# Shaping an antibody interface against a (2Fe-2S)-binding protein

A tryptophan set in a surface loop is the landmark of this site on a (2Fe-2S)-binding protein from Pseudomonadota. The site also takes in a helix and a loop bearing cysteine and methionine, and the binder is an antibody Fv.

Target sequence: MPIVTFHKNGQTYRDEVAPKSNLVVRAGIKAYPYPHLQYQCGMGKCATCATRVLSGAEHLPPPNWKEKKQLGERLDQGWRLTCQLWIEHDIELQQD

Starting design: VH: QITLKESGPTLVKPTQTLTLTCTFSGFSLDERDVWASWIRQPPGKALEWLASIFPNDDKLYNPSLKSRLTVTKDTSKNQVVLTMTNMDPVDTATYYCARTRVSLMDYWGQGTLVTVSS VL: DIQMTQSPSSLSTSVGDRVTITCRASQDIDDDVAWYQQKPGKAPKLLIYDATSLYSGVASRFSGSGSGTDFTFTISSLQPEDVATYFCQQGLLFRYTFGQGTKLEIK

Here is the predicted structure of the unmutated complex.
Amino acid sequence: MPIVTFHKNGQTYRDEVAPKSNLVVRAGIKAYPYPHLQYQCGMGKCATCATRVLSGAEHLPPPNWKEKKQLGERLDQGWRLTCQLWIEHDIELQQD
Amino acid sequence: QITLKESGPTLVKPTQTLTLTCTFSGFSLDERDVWASWIRQPPGKALEWLASIFPNDDKLYNPSLKSRLTVTKDTSKNQVVLTMTNMDPVDTATYYCARTRVSLMDYWGQGTLVTVSS
Amino acid sequence: DIQMTQSPSSLSTSVGDRVTITCRASQDIDDDVAWYQQKPGKAPKLLIYDATSLYSGVASRFSGSGSGTDFTFTISSLQPEDVATYFCQQGLLFRYTFGQGTKLEIK
Repeated sequence: MPIVTFHKNGQTYRDEVAPKSNLVVRAGIKAYPYPHLQYQCGMGKCATCATRVLSGAEHLPPPNWKEKKQLGERLDQGWRLTCQLWIEHDIELQQD
Repeated sequence: QITLKESGPTLVKPTQTLTLTCTFSGFSLDERDVWASWIRQPPGKALEWLASIFPNDDKLYNPSLKSRLTVTKDTSKNQVVLTMTNMDPVDTATYYCARTRVSLMDYWGQGTLVTVSS
Repeated sequence: DIQMTQSPSSLSTSVGDRVTITCRASQDIDDDVAWYQQKPGKAPKLLIYDATSLYSGVASRFSGSGSGTDFTFTISSLQPEDVATYFCQQGLLFRYTFGQGTKLEIK
């Protein structure tokens, strides 16, 4: 079971999620990381769900075209669209 | 070739529970950005989304019907199952399963008409 | 939930004519609109996604436009095989809603 560590506003939230979990879908059904993860569209058409991947990025697929469009150079700084991530390994995320 | 096919009873009496099975081929529900949805269409009326089941087994239901719906999957059998309780004549519709990707449904089953009548 | 209001409910026109169908969302959905064709007794067929993108294998006479709340589906030159019901769909936050449909007929 992947462990997700989520940092927001100086707080750290940690829980296990099932493999292939999408944290925006989970927040929508009021599961971890609800209510702390900020999101809006859920489909890669905005950057509201953007998080910086502090660890575990080596297990993520390359950014898709929606992430390239919305994030641009922030991809080089470790940002991803959380709504586009299907988590299979331990990961550490930060959203300001 | 991607296909989906709905199966189950075509006639149900009021108050009974409907169970429908979607059998699919040409793709896997283990894929990370592909999932399954159930949609219905009463004769001559608009499509209504019922439920989705995600790769991690998370489920999302139409809020107006949530108390009556259960969706499950069996990845080893390439099947998704919808259960809808307390059927009523207004639930008479063609029921579809569809492959869903984010904001669209790109492959649909042929549908099965379910009639609810005493 | 987000309502999709489609107009007109039905349309009768001639082969070769330009067909325009509109869809209005009850709130801003950016470009999260798909358009489907449904022939009698058949499952829906995806034509347009993300408001303007043509799905693979779909004829170029079909197009879509709009963003925010107002969306338009167009057939540039109506063909006999285009007789069907057309409807829009939004999927914001994975909660799908559909327009009521536009029945298209040839005079």

Numbering runs sequentially along each chain. All structures and outcomes here are computed, and none has been checked by experiment.

At the start, the heavy chain gathers around target W86 and reaches target K20, S21 and E88, while the light chain meets target Y39, C41 and M43. Each candidate is built from and compared with the best design so far, called the reference.

## 1. Light-chain D50K

Light-chain D50, in CDR-L2, only grazes target W65. Replacing it with lysine is predicted to weaken binding. No reliable pose emerges, although repulsion from nearby target K45 is a plausible cause.

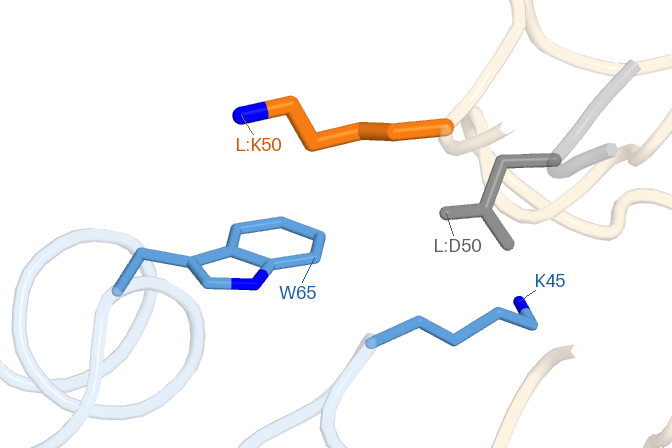
Light-chain D50K beside target K45 and W65, with the old side chain gray, the new one orange and target residues blue. Here and below, any dashes link polar atoms that lie close in one sampled model; the text goes by what most predictions agree on, which may be fewer bonds.

## 2. Light-chain F94I

Isoleucine replaces light-chain F94, whose ring extends from CDR-L3 onto V25 in a target helix. Predicted binding is much weaker, and the arrangement of the complex becomes uncertain. A shorter, branched side chain probably cannot cover the same surface.

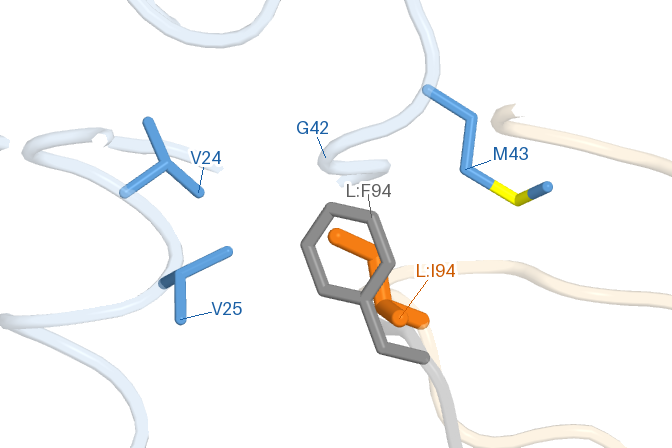
Light-chain F94I among target V24, V25, G42 and M43.

## 3. Light-chain F94N

The same ring against target V25 now gives way to a small, polar asparagine. This candidate falls far behind in the prediction, with no dependable pose. Since both nonpolar and polar replacements fare badly, the position seems to need phenylalanine's size or flat shape.

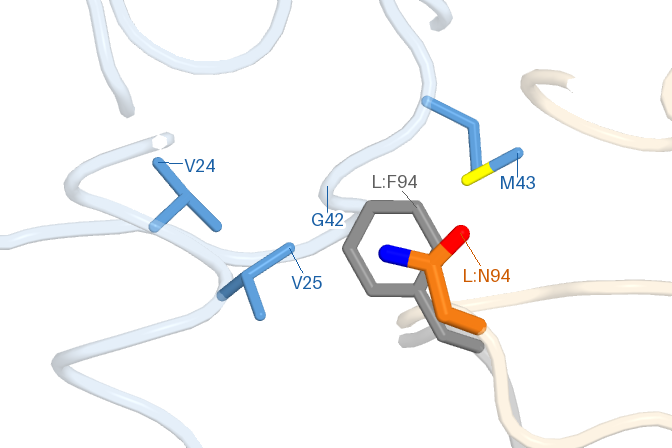
Light-chain F94N with target V24, V25, G42 and M43.

## 4. Heavy-chain R32I+F54W, light-chain F94N

Heavy-chain R32 in CDR-H1 lies against target W86 and forms a salt bridge with target E88. Heavy-chain F54 in CDR-H2 spans target V25 and W86, and light-chain F94 shares that valine. Mutating all three gives a far poorer predicted binder whose contacts cannot be assigned. Light-chain F94N is very damaging alone, so the heavy-chain mutations cannot be judged.

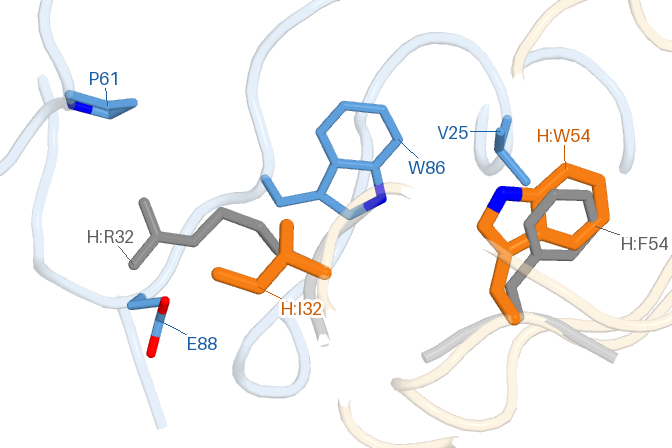
Heavy-chain R32I+F54W near target V25, P61, W86 and E88.

## 5. Heavy-chain F54N+D58E, light-chain L92I

In CDR-H2, heavy-chain F54 touches target V25 and W86, and heavy-chain D58 touches target I29. Light-chain L92 in CDR-L3 covers target C41 and M43. The combined mutations sharply reduce predicted binding and leave the pose unresolved. Losing an aromatic ring between hydrophobic residues may be costly, but that change is not isolated.

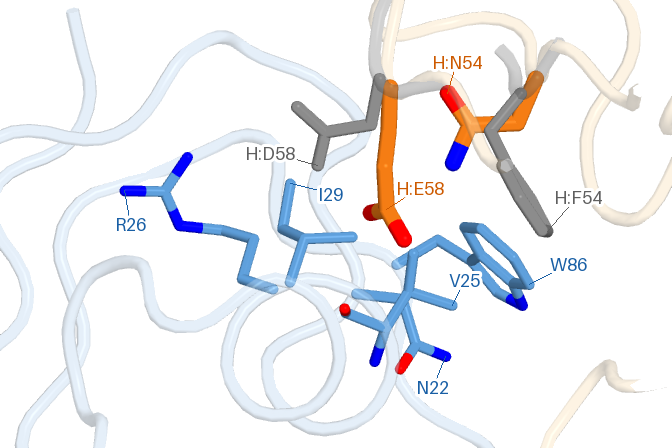
Heavy-chain F54N+D58E, overlaid on the reference pose, with target V25, R26, I29 and W86.

## 6. Heavy-chain N56T

Heavy-chain N56, in CDR-H2, rests against target S21 and hydrogen-bonds to it. Threonine here is predicted to weaken binding greatly. There is no trustworthy structure to inspect, but branching close to the backbone may fit poorly against this target loop.

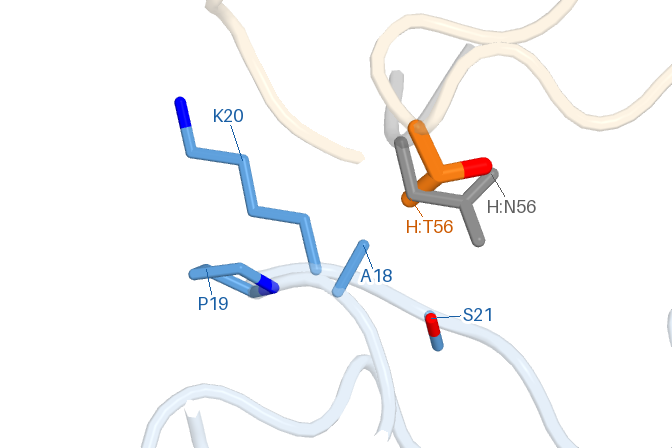
Heavy-chain N56T beside target A18, P19, K20 and S21.

## 7. Heavy-chain N56S, light-chain D30H+L92H

Serine replaces heavy-chain N56, the hydrogen-bond partner of target S21. Histidines replace light-chain D30, which brushes target K45 from CDR-L1, and light-chain L92, which lies on target C41 and M43. The candidate comes out ahead in the prediction and becomes the reference.

Heavy-chain S56 still touches target S21, without the hydrogen bond. Light-chain H30 settles against target K45, and light-chain H92 retains target C41 but not M43. A less crowded heavy-chain loop or better packing by the histidine rings could contribute, though this comparison cannot separate them.

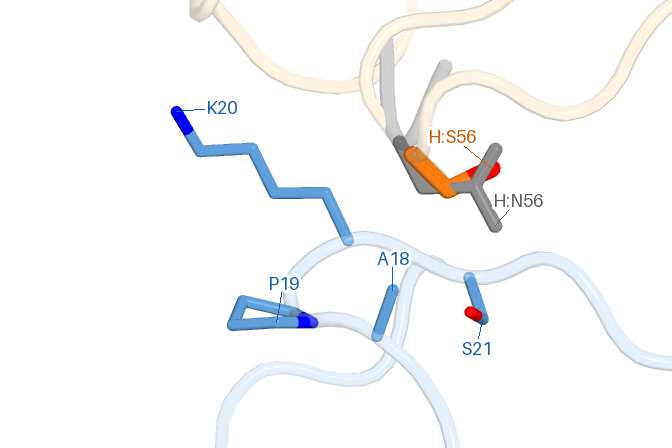
Heavy-chain N56S beside target A18, P19, K20 and S21.

## 8. Light-chain D31S

In the new reference, light-chain D31 of CDR-L1 leans on target K45 and forms a salt bridge with it. With serine, predicted binding is improved, and the mutation is carried forward.

The serine hydrogen-bonds to target K45, while heavy-chain R32 and D33 lose contact with target P61 and W86, respectively. Because light-chain D32 and D50 also lie near the lysine, a small neutral partner may suit it better than another carboxylate.

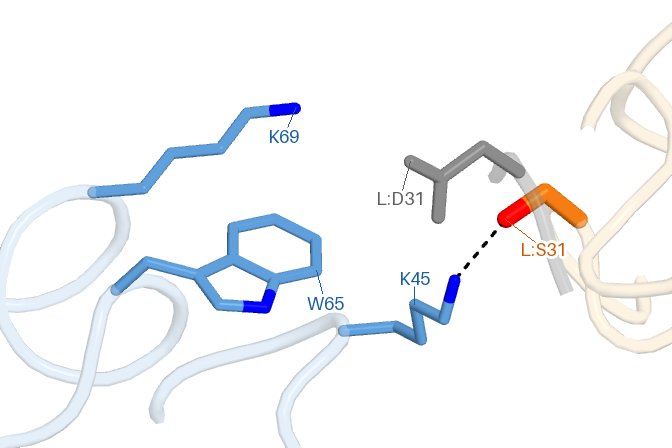
Light-chain D31S with target K45, W65 and K69.

## 9. Heavy-chain V102I

Heavy-chain V102 in CDR-H3 sits against target M43, and isoleucine lengthens it by one carbon. Predicted binding is weaker. The methionine contact survives, but light-chain R95 loses its hydrogen bond to the backbone of target G28. With the rest of CDR-H3 unchanged, the added bulk may nudge the antibody out of position.

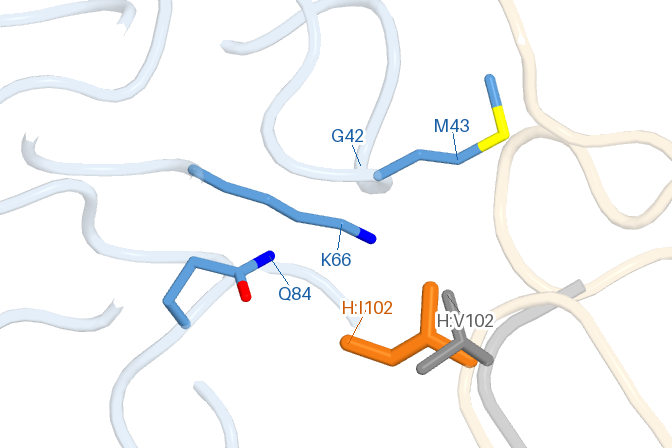
Heavy-chain V102I near target G42, M43, K66 and Q84.

## 10. Light-chain R95V

Valine replaces light-chain R95, which hydrogen-bonds from CDR-L3 to the backbone of target G28. The result is a poorer predicted binder.

The valine finds no lasting partner. Light-chain S31 and D32 gain polar interactions with target K45, but light-chain H30 leaves that lysine, light-chain L93 loses its backbone bond to target C41, and heavy-chain F54 parts from target W86. Such scattered changes suggest that the arginine helps orient this reference.

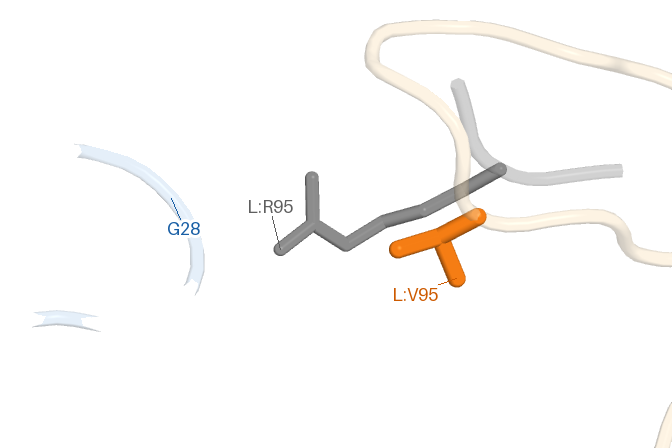
Light-chain R95V opposite target G28.

## 11. Heavy-chain F54I, light-chain D32Y+D50Q

Heavy-chain F54 bridges target V25 and W86, light-chain D32 contacts target M43 and K45, and light-chain D50 now forms a salt bridge with that lysine. Their joint replacement is predicted to weaken binding severely, and no clear pose results. Removing the ring, neutralizing the acids or adding a bulky tyrosine could each be responsible.

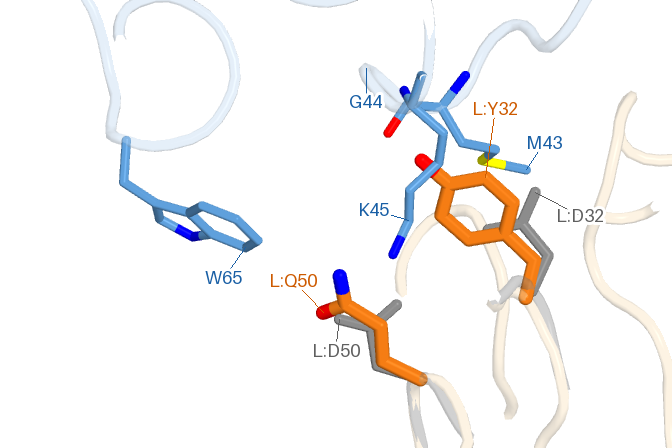
Light-chain D32Y+D50Q, overlaid on the reference pose, with target M43, G44, K45 and W65.

## 12. Heavy-chain S56Y, light-chain D50R+L93V

Heavy-chain S56 touches target S21, and light-chain D50 pairs with target K45. Light-chain L93 in CDR-L3 lies along target Y39, Q40 and C41, with a backbone-to-backbone hydrogen bond to the cysteine. This candidate lands far behind in the prediction, its placement uncertain. Crowding by tyrosine, repulsion of arginine and the shorter reach of valine are all possible causes.

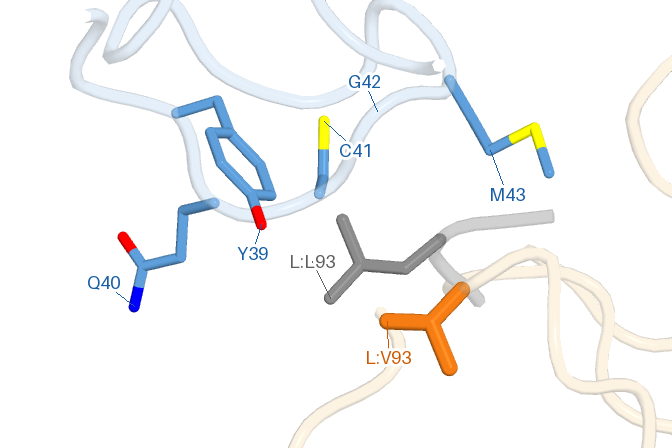
Light-chain L93V, overlaid on the reference pose, along target Y39 through M43.

## 13. Light-chain L93P

Only light-chain L93 changes here, putting proline in place of the residue that lines target Y39, Q40 and C41. Predicted binding is reduced. Proline touches just the cysteine, and the backbone hydrogen bond disappears. Its compact ring constrains the backbone and lacks an amide hydrogen, which probably compromises both packing and bonding.

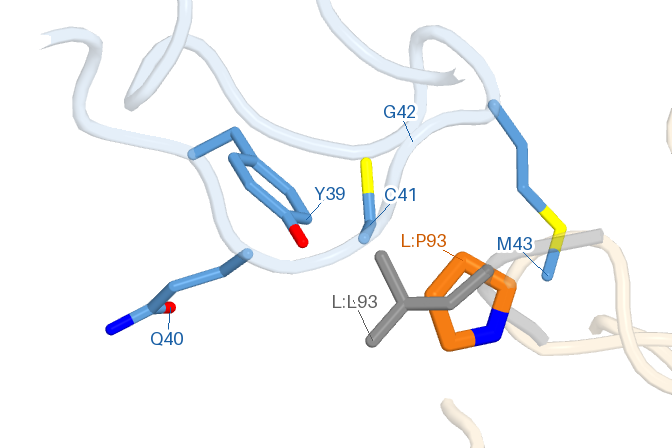
Light-chain L93P along target Y39 through M43.

## 14. Heavy-chain S56N

Heavy-chain S56, against target S21, reverts to the original asparagine. Predicted binding is much weaker.

Asparagine restores the hydrogen bond to target S21 and also touches target K20. Elsewhere, heavy-chain D33 regains target W86, while light-chain F94 loses target G42. These contacts do not readily explain so large a drop. Together with the threonine result, the reversal suggests that small size matters more here than a hydrogen bond.

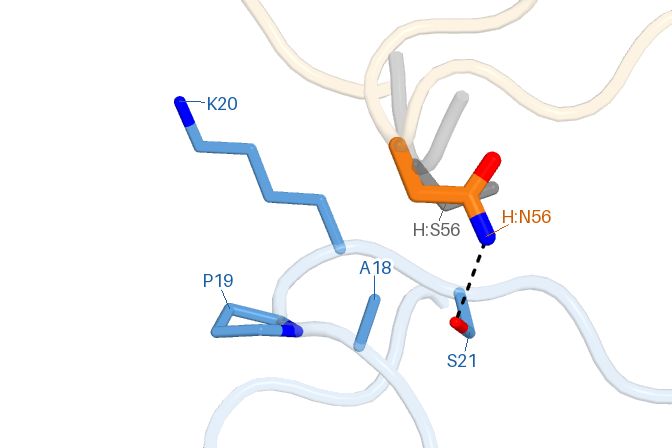
Heavy-chain S56N beside target A18, P19, K20 and S21.

## 15. Heavy-chain S103V, light-chain S31D+D32E

Heavy-chain S103 in CDR-H3 touches target M43, light-chain S31 hydrogen-bonds to target K45, and light-chain D32 contacts both. Together, the mutations greatly reduce predicted binding.

Valine and glutamate keep the methionine contact, and the restored aspartate forms a salt bridge with the lysine. However, light-chain H30 and E32 no longer lie against target K45, and light-chain H92 and L93 lose target C41 and Q40, respectively. Added bulk or charge may unseat the light chain from this loop.

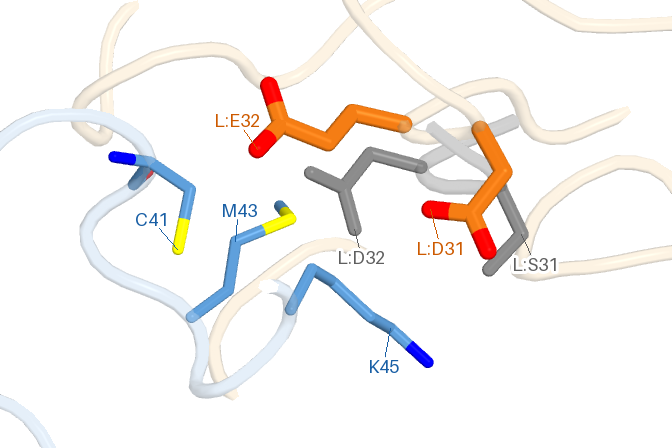
Light-chain S31D+D32E near target C41, M43 and K45.

## 16. Heavy-chain T100I+R101H+V102I

Three consecutive CDR-H3 residues change. Heavy-chain T100 and R101 have no consistent target contact, while heavy-chain V102 rests on target M43. Predicted binding is much stronger, making this the reference.

Heavy-chain I100 and H101 still lack stable target partners, but the backbone of heavy-chain I102 now hydrogen-bonds to target K66, as does heavy-chain S103. Heavy-chain R32 regains target P61, and light-chain H30 reaches target C46. Light-chain S31 and R95 give up their hydrogen bonds to target K45 and G28, respectively.

Since heavy-chain V102I alone is unfavorable, the gain appears to need one or both neighboring mutations. These may reshape the loop or reduce positive charge near target K66.

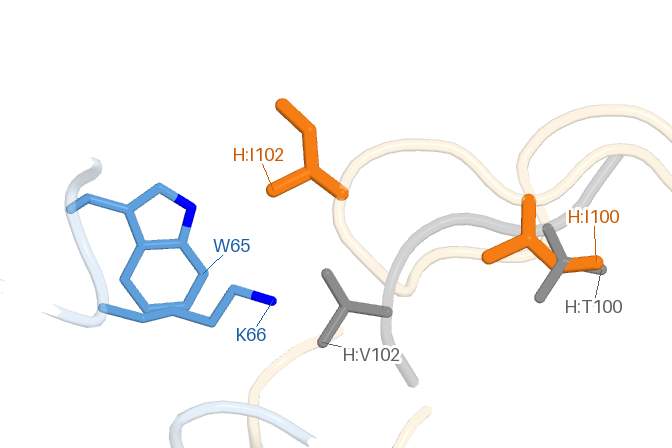
Heavy-chain T100I+V102I near target W65 and K66, with the earlier binder overlaid on the new pose.

## 17. Heavy-chain D30Q+D58W, light-chain Y96V

Heavy-chain D30 in CDR-H1 holds target K20 through a salt bridge and a backbone hydrogen bond. Heavy-chain D58 skims target S21, V25, R26 and I29, and light-chain Y96 in CDR-L3 just reaches target M43. The candidate is a far poorer predicted binder, with no well-defined pose. The lost charge, the bulky tryptophan or a cavity left by tyrosine might explain this.

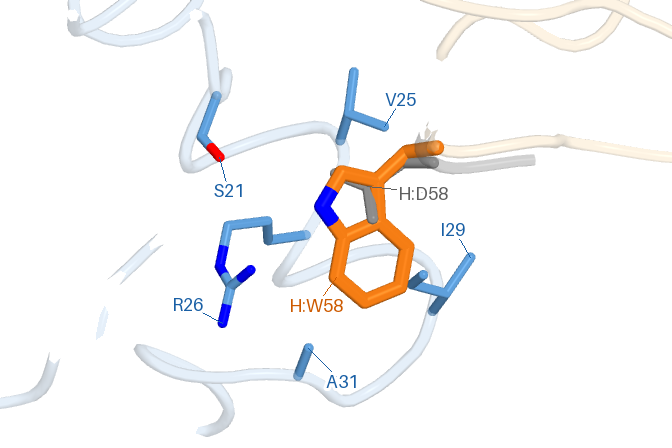
Heavy-chain D58W among target S21, V25, R26 and I29.

## The resulting design and the target's preferences

Candidate 16 is the best design overall, with far stronger predicted binding than the start and a confidently modelled interface. It carries heavy-chain N56S+T100I+R101H+V102I and light-chain D30H+D31S+L92H.

Final design: VH: QITLKESGPTLVKPTQTLTLTCTFSGFSLDERDVWASWIRQPPGKALEWLASIFPSDDKLYNPSLKSRLTVTKDTSKNQVVLTMTNMDPVDTATYYCARIHISLMDYWGQGTLVTVSS VL: DIQMTQSPSSLSTSVGDRVTITCRASQDIHSDVAWYQQKPGKAPKLLIYDATSLYSGVASRFSGSGSGTDFTFTISSLQPEDVATYFCQQGHLFRYTFGQGTKLEIK

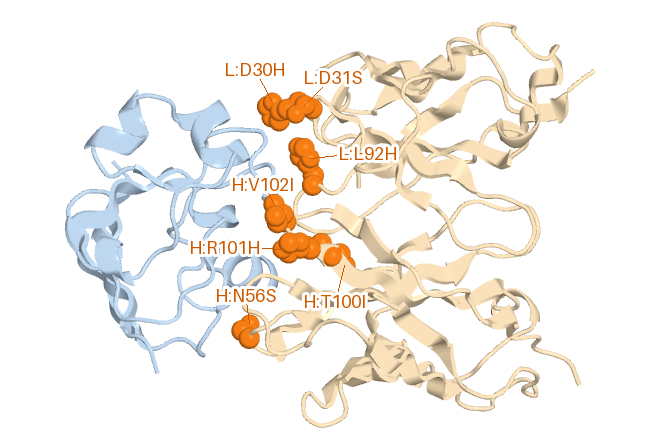
The final complex, with the target pale blue, the binder pale orange and side chains that differ from the start as orange spheres.

On the light chain, the predictions favor an aromatic F94 against target V25, G42 and M43, and a leucine at 93 that lines target Y39 through C41 and pairs with the cysteine backbone. Around target K45, they favor a small neutral residue at light-chain 31 and an acid at light-chain 50, which in the final model also pairs with target K69. Light-chain H30 and H92 cover target C46 and C41, though neither mutation is tested alone.

On the heavy chain, they favor a small serine at 56 beside target S21, and the I100, H101 and I102 combination that lets CDR-H3 hydrogen-bond to target K66. The model also retains aromatic heavy-chain W35 and F54 against target W86, and charged heavy-chain D30 and R32 opposite target K20 and E88, although no single mutation establishes their worth.

The predictions argue against lysine at light-chain 50, proline at light-chain 93, smaller nonaromatic residues at light-chain 94, and side chains larger than serine at heavy-chain 56. They also disfavor heavy-chain V102I alone and, at least with the original CDR-H3, light-chain R95V. At this site, they appear to reward a side chain's fit among its neighbors more than any one added hydrogen bond or salt bridge.